Fitting a nanobody to a DUF2653 protein

A histidine at the end of a helix marked the site studied here, on a DUF2653 domain-containing protein from Peribacillus deserti. Near it lay a patch of hydrophobic side chains and the edge of the chain's opening strand. All structures and binding outcomes here, however believable, were computed rather than measured.

Target sequence: MEILFNEQDLIDSLCVYTSLRENIPPEQVQADLGYDQEYGFSASSLAYGRTLRFDEQDMIDAVADYLQEYHQFRPDSLHVKFSYLEEDGIAAVIQVNNSY

Starting nanobody: QVQLQESGGGLVAAGGSLRLSCAASGNISSIKTTGWYRQAPGKERELVASIASDGIIIYADSVKGRFTISRDNAKNTVYLAMASLKPEDTAVYYCAASRLHAPGYGPGDEGYYDYWGQGTQVTVSS

Modelled complex:
């Protein structure tokens, strides 16, 4: 089973991730995604003048938390892969493993 | 209550295409996820695809790249566009919809879905 996150889905997961950790309404959070060929995937969020920076593992955690909270997936069953395409931007594919 | 009505099933040659429709009526504002399941004779019912109100889409590995799920909110209808059909896609296709569930159920679990359609037959000839 495979779950698809487009760029907006990833942004939404980071907004919720920031909201829960900073106790800020998610509509007050602006998130941005980044890809660098040398350093890989990253992201940031901005809320009330404060910037938080996320590495790839933080982005994975945000996706897993979102899927657990809103879609009832177990985080330990998820394998997240990010991709960058100039046409589509940053996206993720999540494989769901039921072998636990 | 929510009522689901499938349409668009039929007989098609291998390599052909079909589009299934699932029209929802009743208390549709409570629907979180709409999905398609299928059951071939002698097999368990399996998830084909689902689309949630937040736009998250799930596909079974067996249909990835061939099937596309979409939603028309104005018509309260979810579509399954099926391309490159194979004989192994032959099954009864069921539309299913869910509301928010207790922990322990997710979109890949049949117990997640509260409402089921009557099913529509898809037959793919070789």
């Amino acid at each position: 089973m495979e779950i698809l996150f487009n760029e907006q889905d990833l942004i939404d997961s980071l907004c919720v991730y920031t909201s829960l950790r900073e106790n800020i309404p998610p509509e007050q959070v602006q998130a941005d995604l980044g890809y660098d060929q040398e350093y890989g995937f990253s992201a940031s969020s901005l809320a009330y003048g404060r910037t938080l920076r996320f590495d790839e593992q933080d982005m994975i955690d945000a996706v897993a938390d979102y899927l657990q909270e809103y879609h009832q997936f177990r985080p330990d069953s998820l394998h997240v892969k990010f991709s960058y395409l100039e046409e589509d931007g940053i996206a993720a594919v999540i494989q769901v493993n039921n072998s636990y | 209550q929510v009522q689901l009505q499938e349409s668009g099933g039929g007989l098609v040659a291998a390599g052909g295409s079909l589009r299934l429709s699932c029209a929802a009526s009743g208390n549709i504002s409570s629907i979180k996820t709409t999905g398609w399941y299928r059951q071939a004779p002698g097999k368990e019912r399996e998830l084909v695809a689902s689309i949630a109100s937040d736009g998250i889409i799930i596909y079974a590995d067996s249909v990835k790249g061939r099937f596309t799920i979409s939603r028309d909110n104005a018509k309260n209808t979810v579509y399954l566009a099926m391309a490159s059909l194979k004989p192994e896609d032959t099954a009864v296709y069921y539309c299913a919809a869910s509301r928010l569930h207790a922990p322990g159920y997710g979109p890949g679990d049949e117990g997640y879905y509260d409402y089921w359609g009557q099913g529509t037959q898809v037959t793919v000839s070789s």

Numbering runs sequentially along each chain, not by an antibody scheme. The nanobody's second binding loop, CDR2, supplied most of the starting interface. Its Ile57 and Tyr59 paired backbones with target Leu4 and Glu2, Ile56 and Ile58 covered the hydrophobic patch, and Asp54 hydrogen-bonded to target Tyr66 and that histidine, His71. Each design was made from the incumbent, the best nanobody so far, and only superior designs were carried forward.

The first design combined Ile56→Arg/Arg99→His/Pro107→Arg. Ile56 had rested against target Phe5, Asp9, Tyr66 and His71; in CDR3, Pro107 had met target Phe73, while Arg99 had no steady partner. By the score, the result was far inferior. No reliable complex emerged, perhaps because charges had replaced nonpolar contacts, though no single change could be blamed.

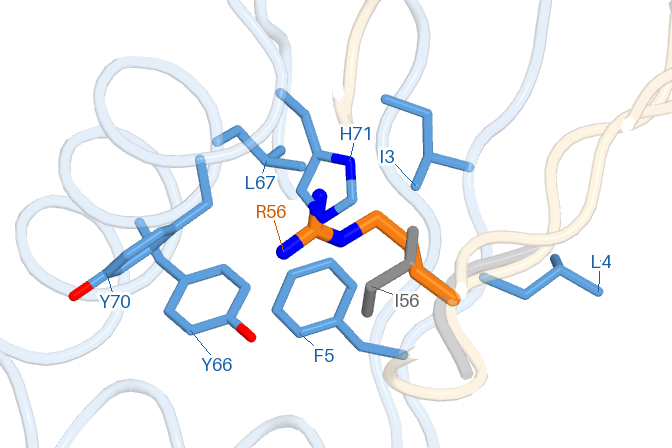
Ile56→Arg laid onto the earlier pose, with the old side chain gray, the new one orange and target residues, including Phe5, Tyr66 and His71, blue. These views use one predicted model apiece and draw its polar contacts as dashes; the text follows the consensus of the predictions, so the two can differ.

Lys32→Gln/Pro103→Ile changed a CDR1 lysine that had hydrogen-bonded to the backbone of target Tyr70, along with a CDR3 proline. This design was inferior. Its placement was uncertain, and either a lost bond or a loosened loop could have been responsible.

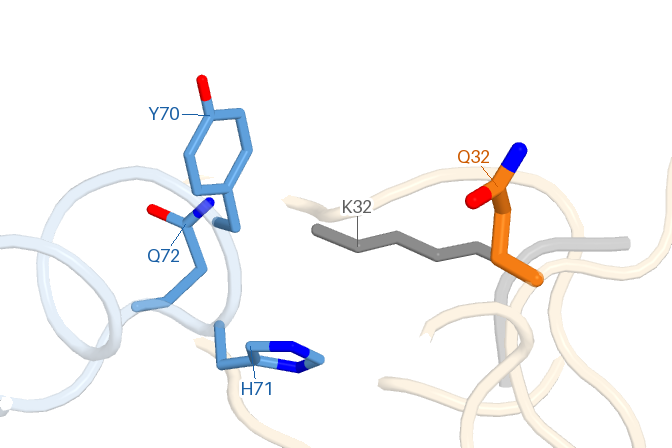
Lys32→Gln beside target Tyr70, His71 and Gln72.

Ile56→Gln altered only the isoleucine lying against target Phe5, Asp9, Tyr66 and His71. It scored as far inferior, with no dependable pose. Glutamine is neutral, so losing the branched hydrocarbon for a polar group was apparently enough to do harm.

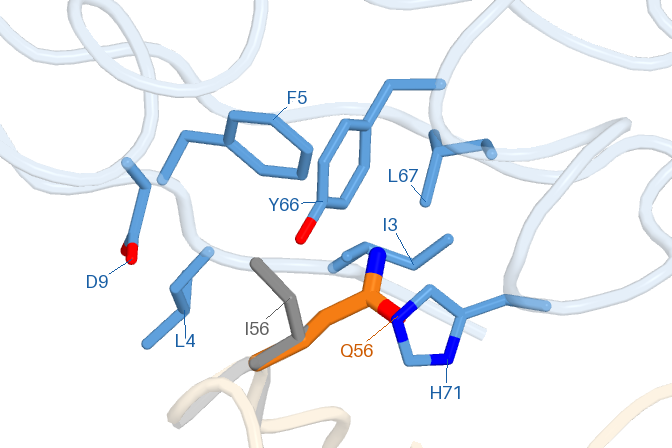
Ile56→Gln overlaid on the earlier pose, among target Phe5, Asp9, Tyr66 and His71.

Next came Tyr59→Gly/Tyr105→Trp/Pro107→Asn. Tyr59 had paired with target Glu2 and leaned on Leu4, Tyr105 had grazed target Gln72, and Pro107 had met target Phe73. The combination was far inferior and could not be placed with confidence. Glycine may have slackened the paired strand, but the CDR3 changes could also have mattered.

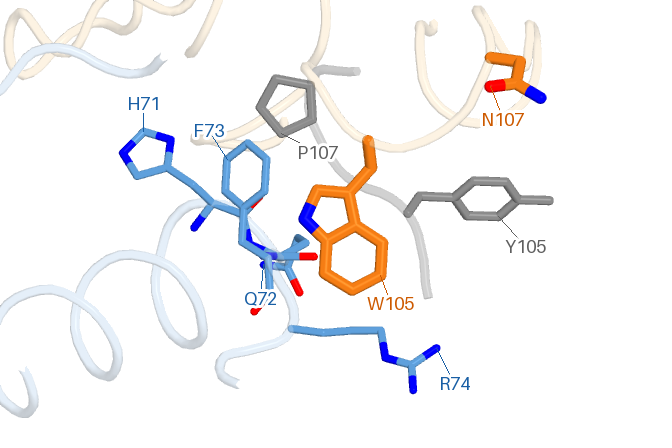
Tyr105→Trp/Pro107→Asn overlaid on the earlier pose, near target Gln72 and Phe73.

Tyr59→His changed the same neighbor of target Glu2 and Leu4 on its own. The score was about level, and the starting design stayed. Histidine kept the backbone bond and lay against both residues, suggesting that a smaller ring could do the job.

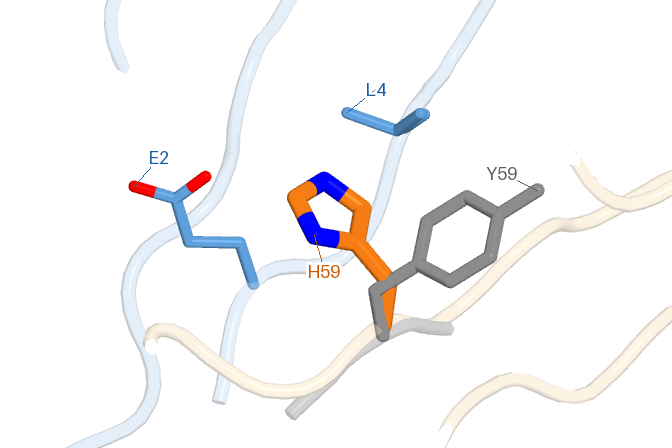
Tyr59→His beside target Glu2 and Leu4.

Asp54→Tyr replaced the CDR2 residue hydrogen-bonded to target Tyr66 and His71. It proved inferior, and its position on the target was unresolved. A short carboxylate probably fitted between those polar ring groups in a way that bulky tyrosine could not.

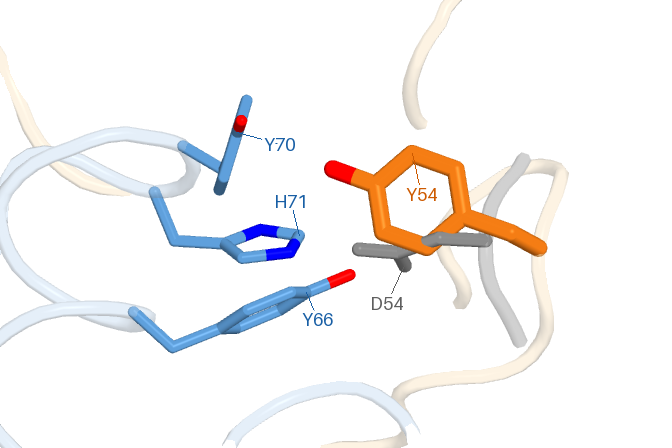
Asp54→Tyr overlaid on the earlier pose, near target Tyr66, Tyr70 and His71.

Gly106→His added a side chain where CDR3 had only brushed target His71 and Gln72. This design was far superior by the score and became the incumbent. The new ring settled against target Gln72 and Phe73, likely filling space that glycine had left empty.

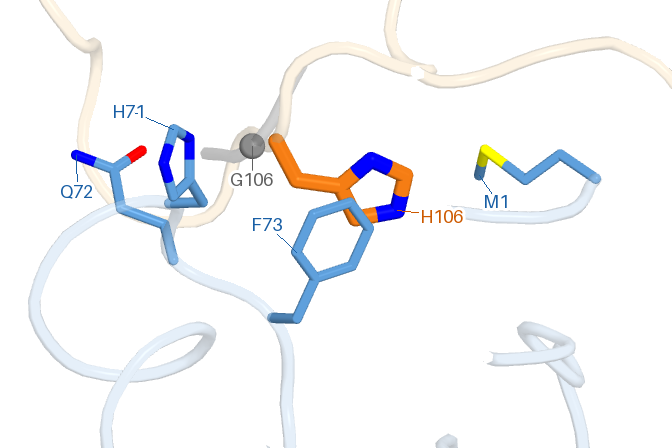
Gly106→His with target Met1, His71, Gln72 and Phe73.

Ile56→His followed, at a position then touching target Phe5, Asp9 and His71. The result was far inferior, with no trustworthy complex. A flat, polar ring seemed no better a substitute for isoleucine than glutamine had been.

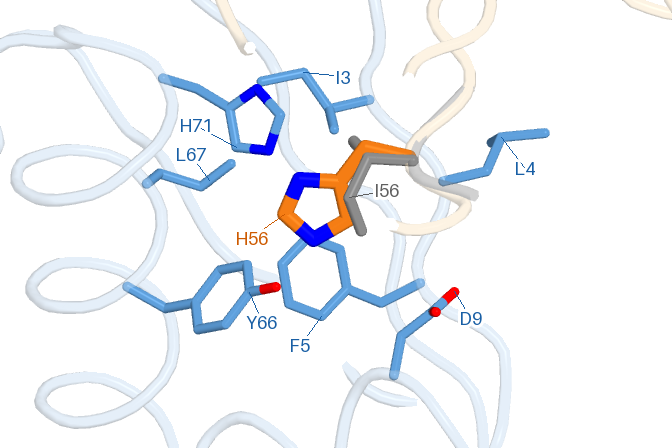
Ile56→His overlaid on the earlier pose, among target Phe5, Asp9 and His71.

Ala102→Leu enlarged a CDR3 residue that had skimmed target Gln72. By the score it was far inferior, and no clear pose was found. So faint an original contact did not explain so large a loss.

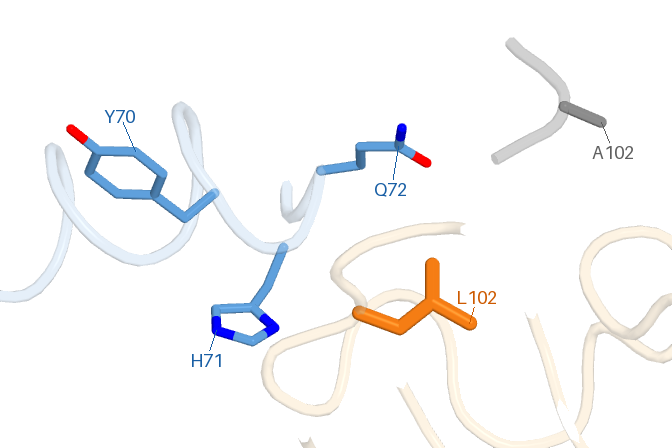
Ala102→Leu overlaid on the earlier pose, near target Tyr70, His71 and Gln72.

Ile56→Lys/Ile58→Lys changed one isoleucine lying on target Phe5, Asp9 and His71 and another covering target Met1, Ile3 and Phe73. The pair was far inferior and gave no convincing arrangement. Burying charges on this largely oily surface was probably costly, although the share due to position 58 was unknown.

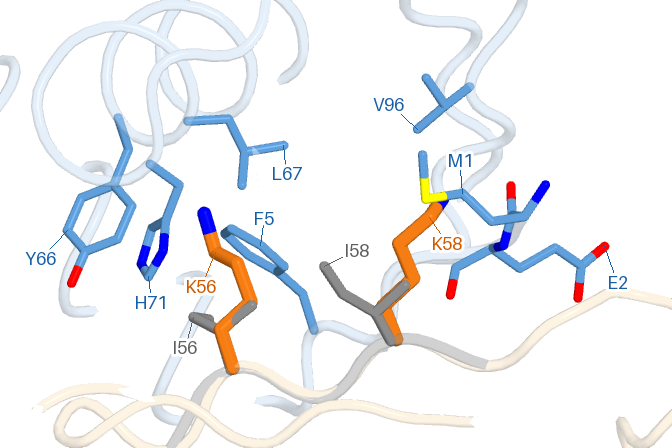
Ile56→Lys/Ile58→Lys overlaid on the earlier pose, near target Met1, Phe5 and His71.

Ile56→Arg/Pro107→Arg again replaced the isoleucine on target Phe5 and the proline on target Phe73, now with His106 present and Arg99 intact. This was far inferior too, with the pose in doubt. The arginines evidently did damage without any change at position 99.

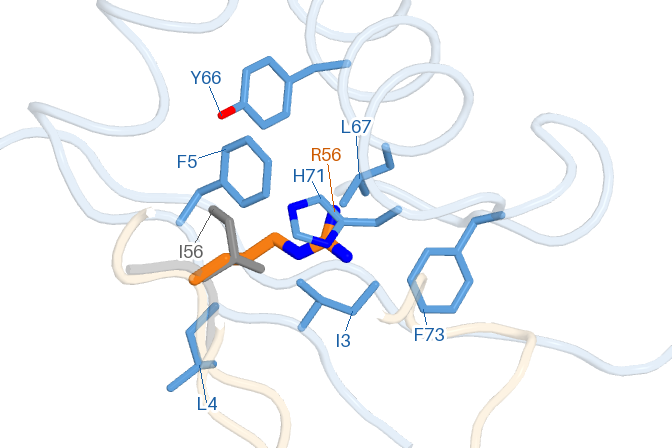
Ile56→Arg overlaid on the earlier pose, among target Phe5, His71 and Phe73.

Tyr105→Phe removed a hydroxyl from a CDR3 residue in glancing contact with target Gln72. It roughly tied with the incumbent and was not kept. Phenylalanine only brushed target His71 and Gln72, so the hydroxyl appeared to contribute little.

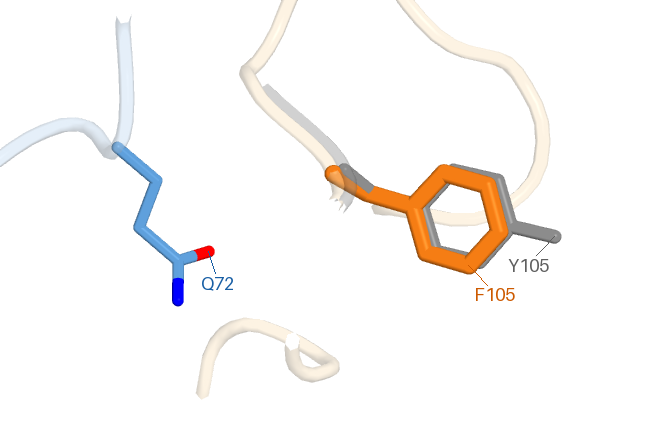
Tyr105→Phe beside target Gln72.

Ala52→Leu/Tyr59→Arg changed an alanine just within reach of target His71 and the tyrosine beside target Glu2 and Leu4. Superior by the score, it took over as incumbent. Leu52 pressed against target His71, while Arg59 retained the tyrosine's contacts and added a salt bridge to target Glu2. Either could have supplied the gain. Elsewhere, Leu47 and Ile57 gained packing against target Met1 and Leu4 respectively, while Ile56 lost its packing with target Asp9 and His71, as did Lys64 with target Glu2.

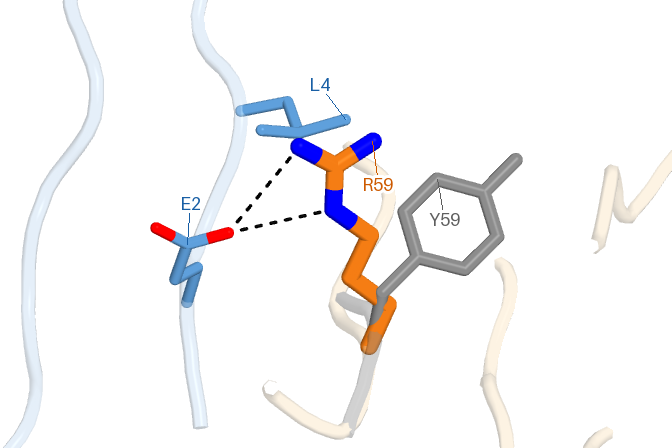
Tyr59→Arg beside target Glu2 and Leu4.

Leu52→Ile swapped the residue resting on target His71 for its isomer. The design was inferior. Isoleucine still touched that histidine, so the contacts offered no explanation; branching nearer the backbone may have fitted less comfortably.

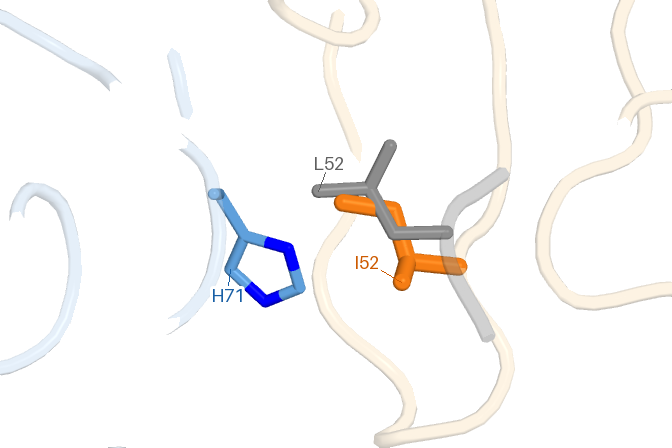
Leu52→Ile beside target His71.

Arg59→Tyr/His106→Gly restored starting residues in place of the arginine bridged to target Glu2 and the histidine on target Phe73. The score rated it far inferior. The salt bridge and the histidine's packing disappeared, along with the recently gained packing of Leu47 and Ile57, although Lys64 again lay against target Glu2. This agreed with the earlier benefit of His106 but did not isolate the value of Arg59.

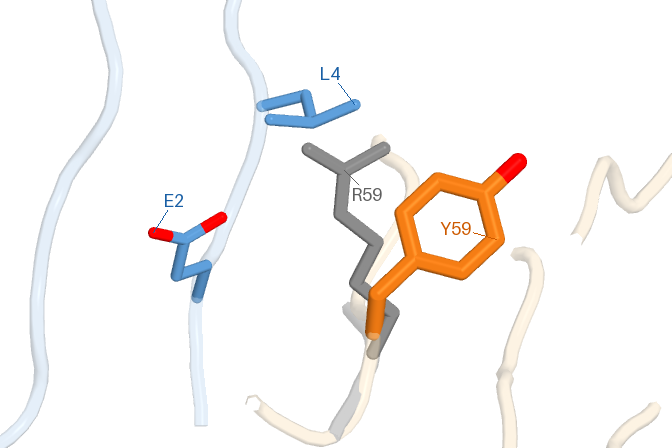
Arg59→Tyr beside target Glu2 and Leu4.

Ile57→Leu/His101→Gly/Ala102→Gln spanned CDR2 and CDR3. Ile57 had both paired with and leaned on target Leu4; His101 had rested on target Gln72, which Ala102 grazed. This design was superior and became the incumbent. Leu57 preserved the isoleucine's contacts, Gly101 scarcely reached target Gln72, and the backbone of Gln102 hydrogen-bonded to it. Ile56 also regained target Asp9, and His106 reached target Met1. CDR3 may have settled into a better shape, but the credit belonged to the changes together.

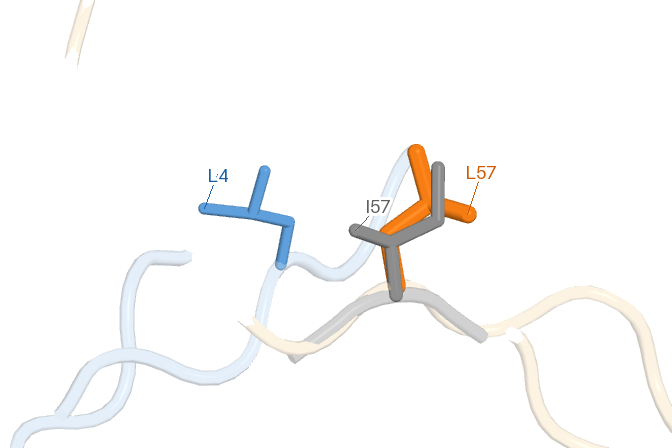
Ile57→Leu beside target Leu4.

Pro103→Ser replaced a proline at the fringe of target Gln72. The score was essentially unchanged, and proline stayed. Serine was just as peripheral, and the backbone bond from Gln102 to target Gln72 vanished, suggesting that this bond was not essential.

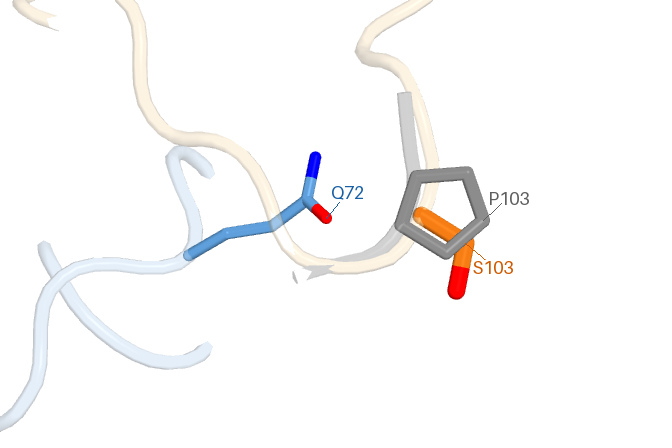
Pro103→Ser beside target Gln72.

Pro107→Val changed a residue that by then lay against target His71 and Phe73. It came out inferior. Valine kept only the Phe73 contact, while Gln102 lost its bond to target Gln72 and His106 left target Met1. Proline's rigid ring had probably helped hold the loop in position.

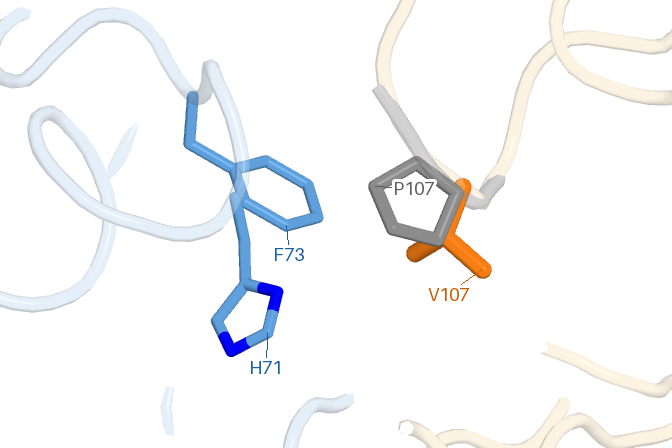
Pro107→Val beside target His71 and Phe73.

The best design overall carried Ala52→Leu/Ile57→Leu/Tyr59→Arg/His101→Gly/Ala102→Gln/Gly106→His. It was far superior to the start by the score, and its interface was predicted with confidence.

Final nanobody: QVQLQESGGGLVAAGGSLRLSCAASGNISSIKTTGWYRQAPGKERELVASILSDGILIRADSVKGRFTISRDNAKNTVYLAMASLKPEDTAVYYCAASRLGQPGYHPGDEGYYDYWGQGTQVTVSS

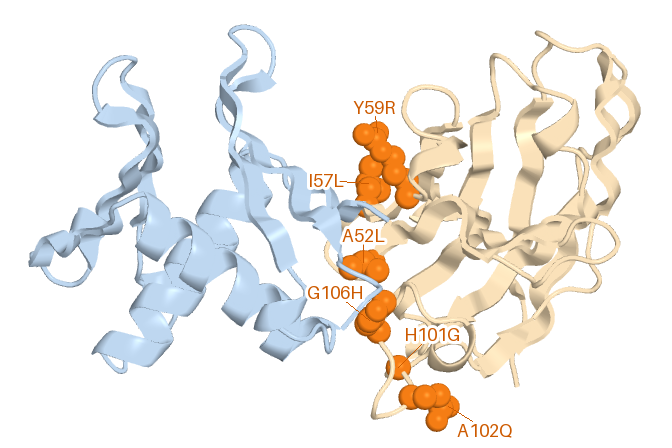
The whole final complex, with the target pale blue, the nanobody pale orange and side chains that differ from the start as orange spheres.

The predictions favored a binder that paired its backbone at positions 57 and 59 with target Leu4 and Glu2, and laid Ile56 and Ile58 over the patch around target Met1, Ile3, Phe5 and Phe73. At target His71, they preferred a short hydrogen-bond acceptor, Asp54, to tyrosine, and Leu52 to isoleucine. Position 59 accepted tyrosine or histidine, and the best design used arginine, which joined framework Lys64 in salt bridges to target Glu2. In CDR3, they favored a histidine ring at 106 and a rigid proline at 107 against target Phe73, while tolerating serine at 103 and phenylalanine at 105.

The clearest thing to avoid was a polar or charged residue at binder position 56, since every design with one was far inferior. Leucine at 102, glycine at 106 and valine at 107 were also disfavored for predicted binding.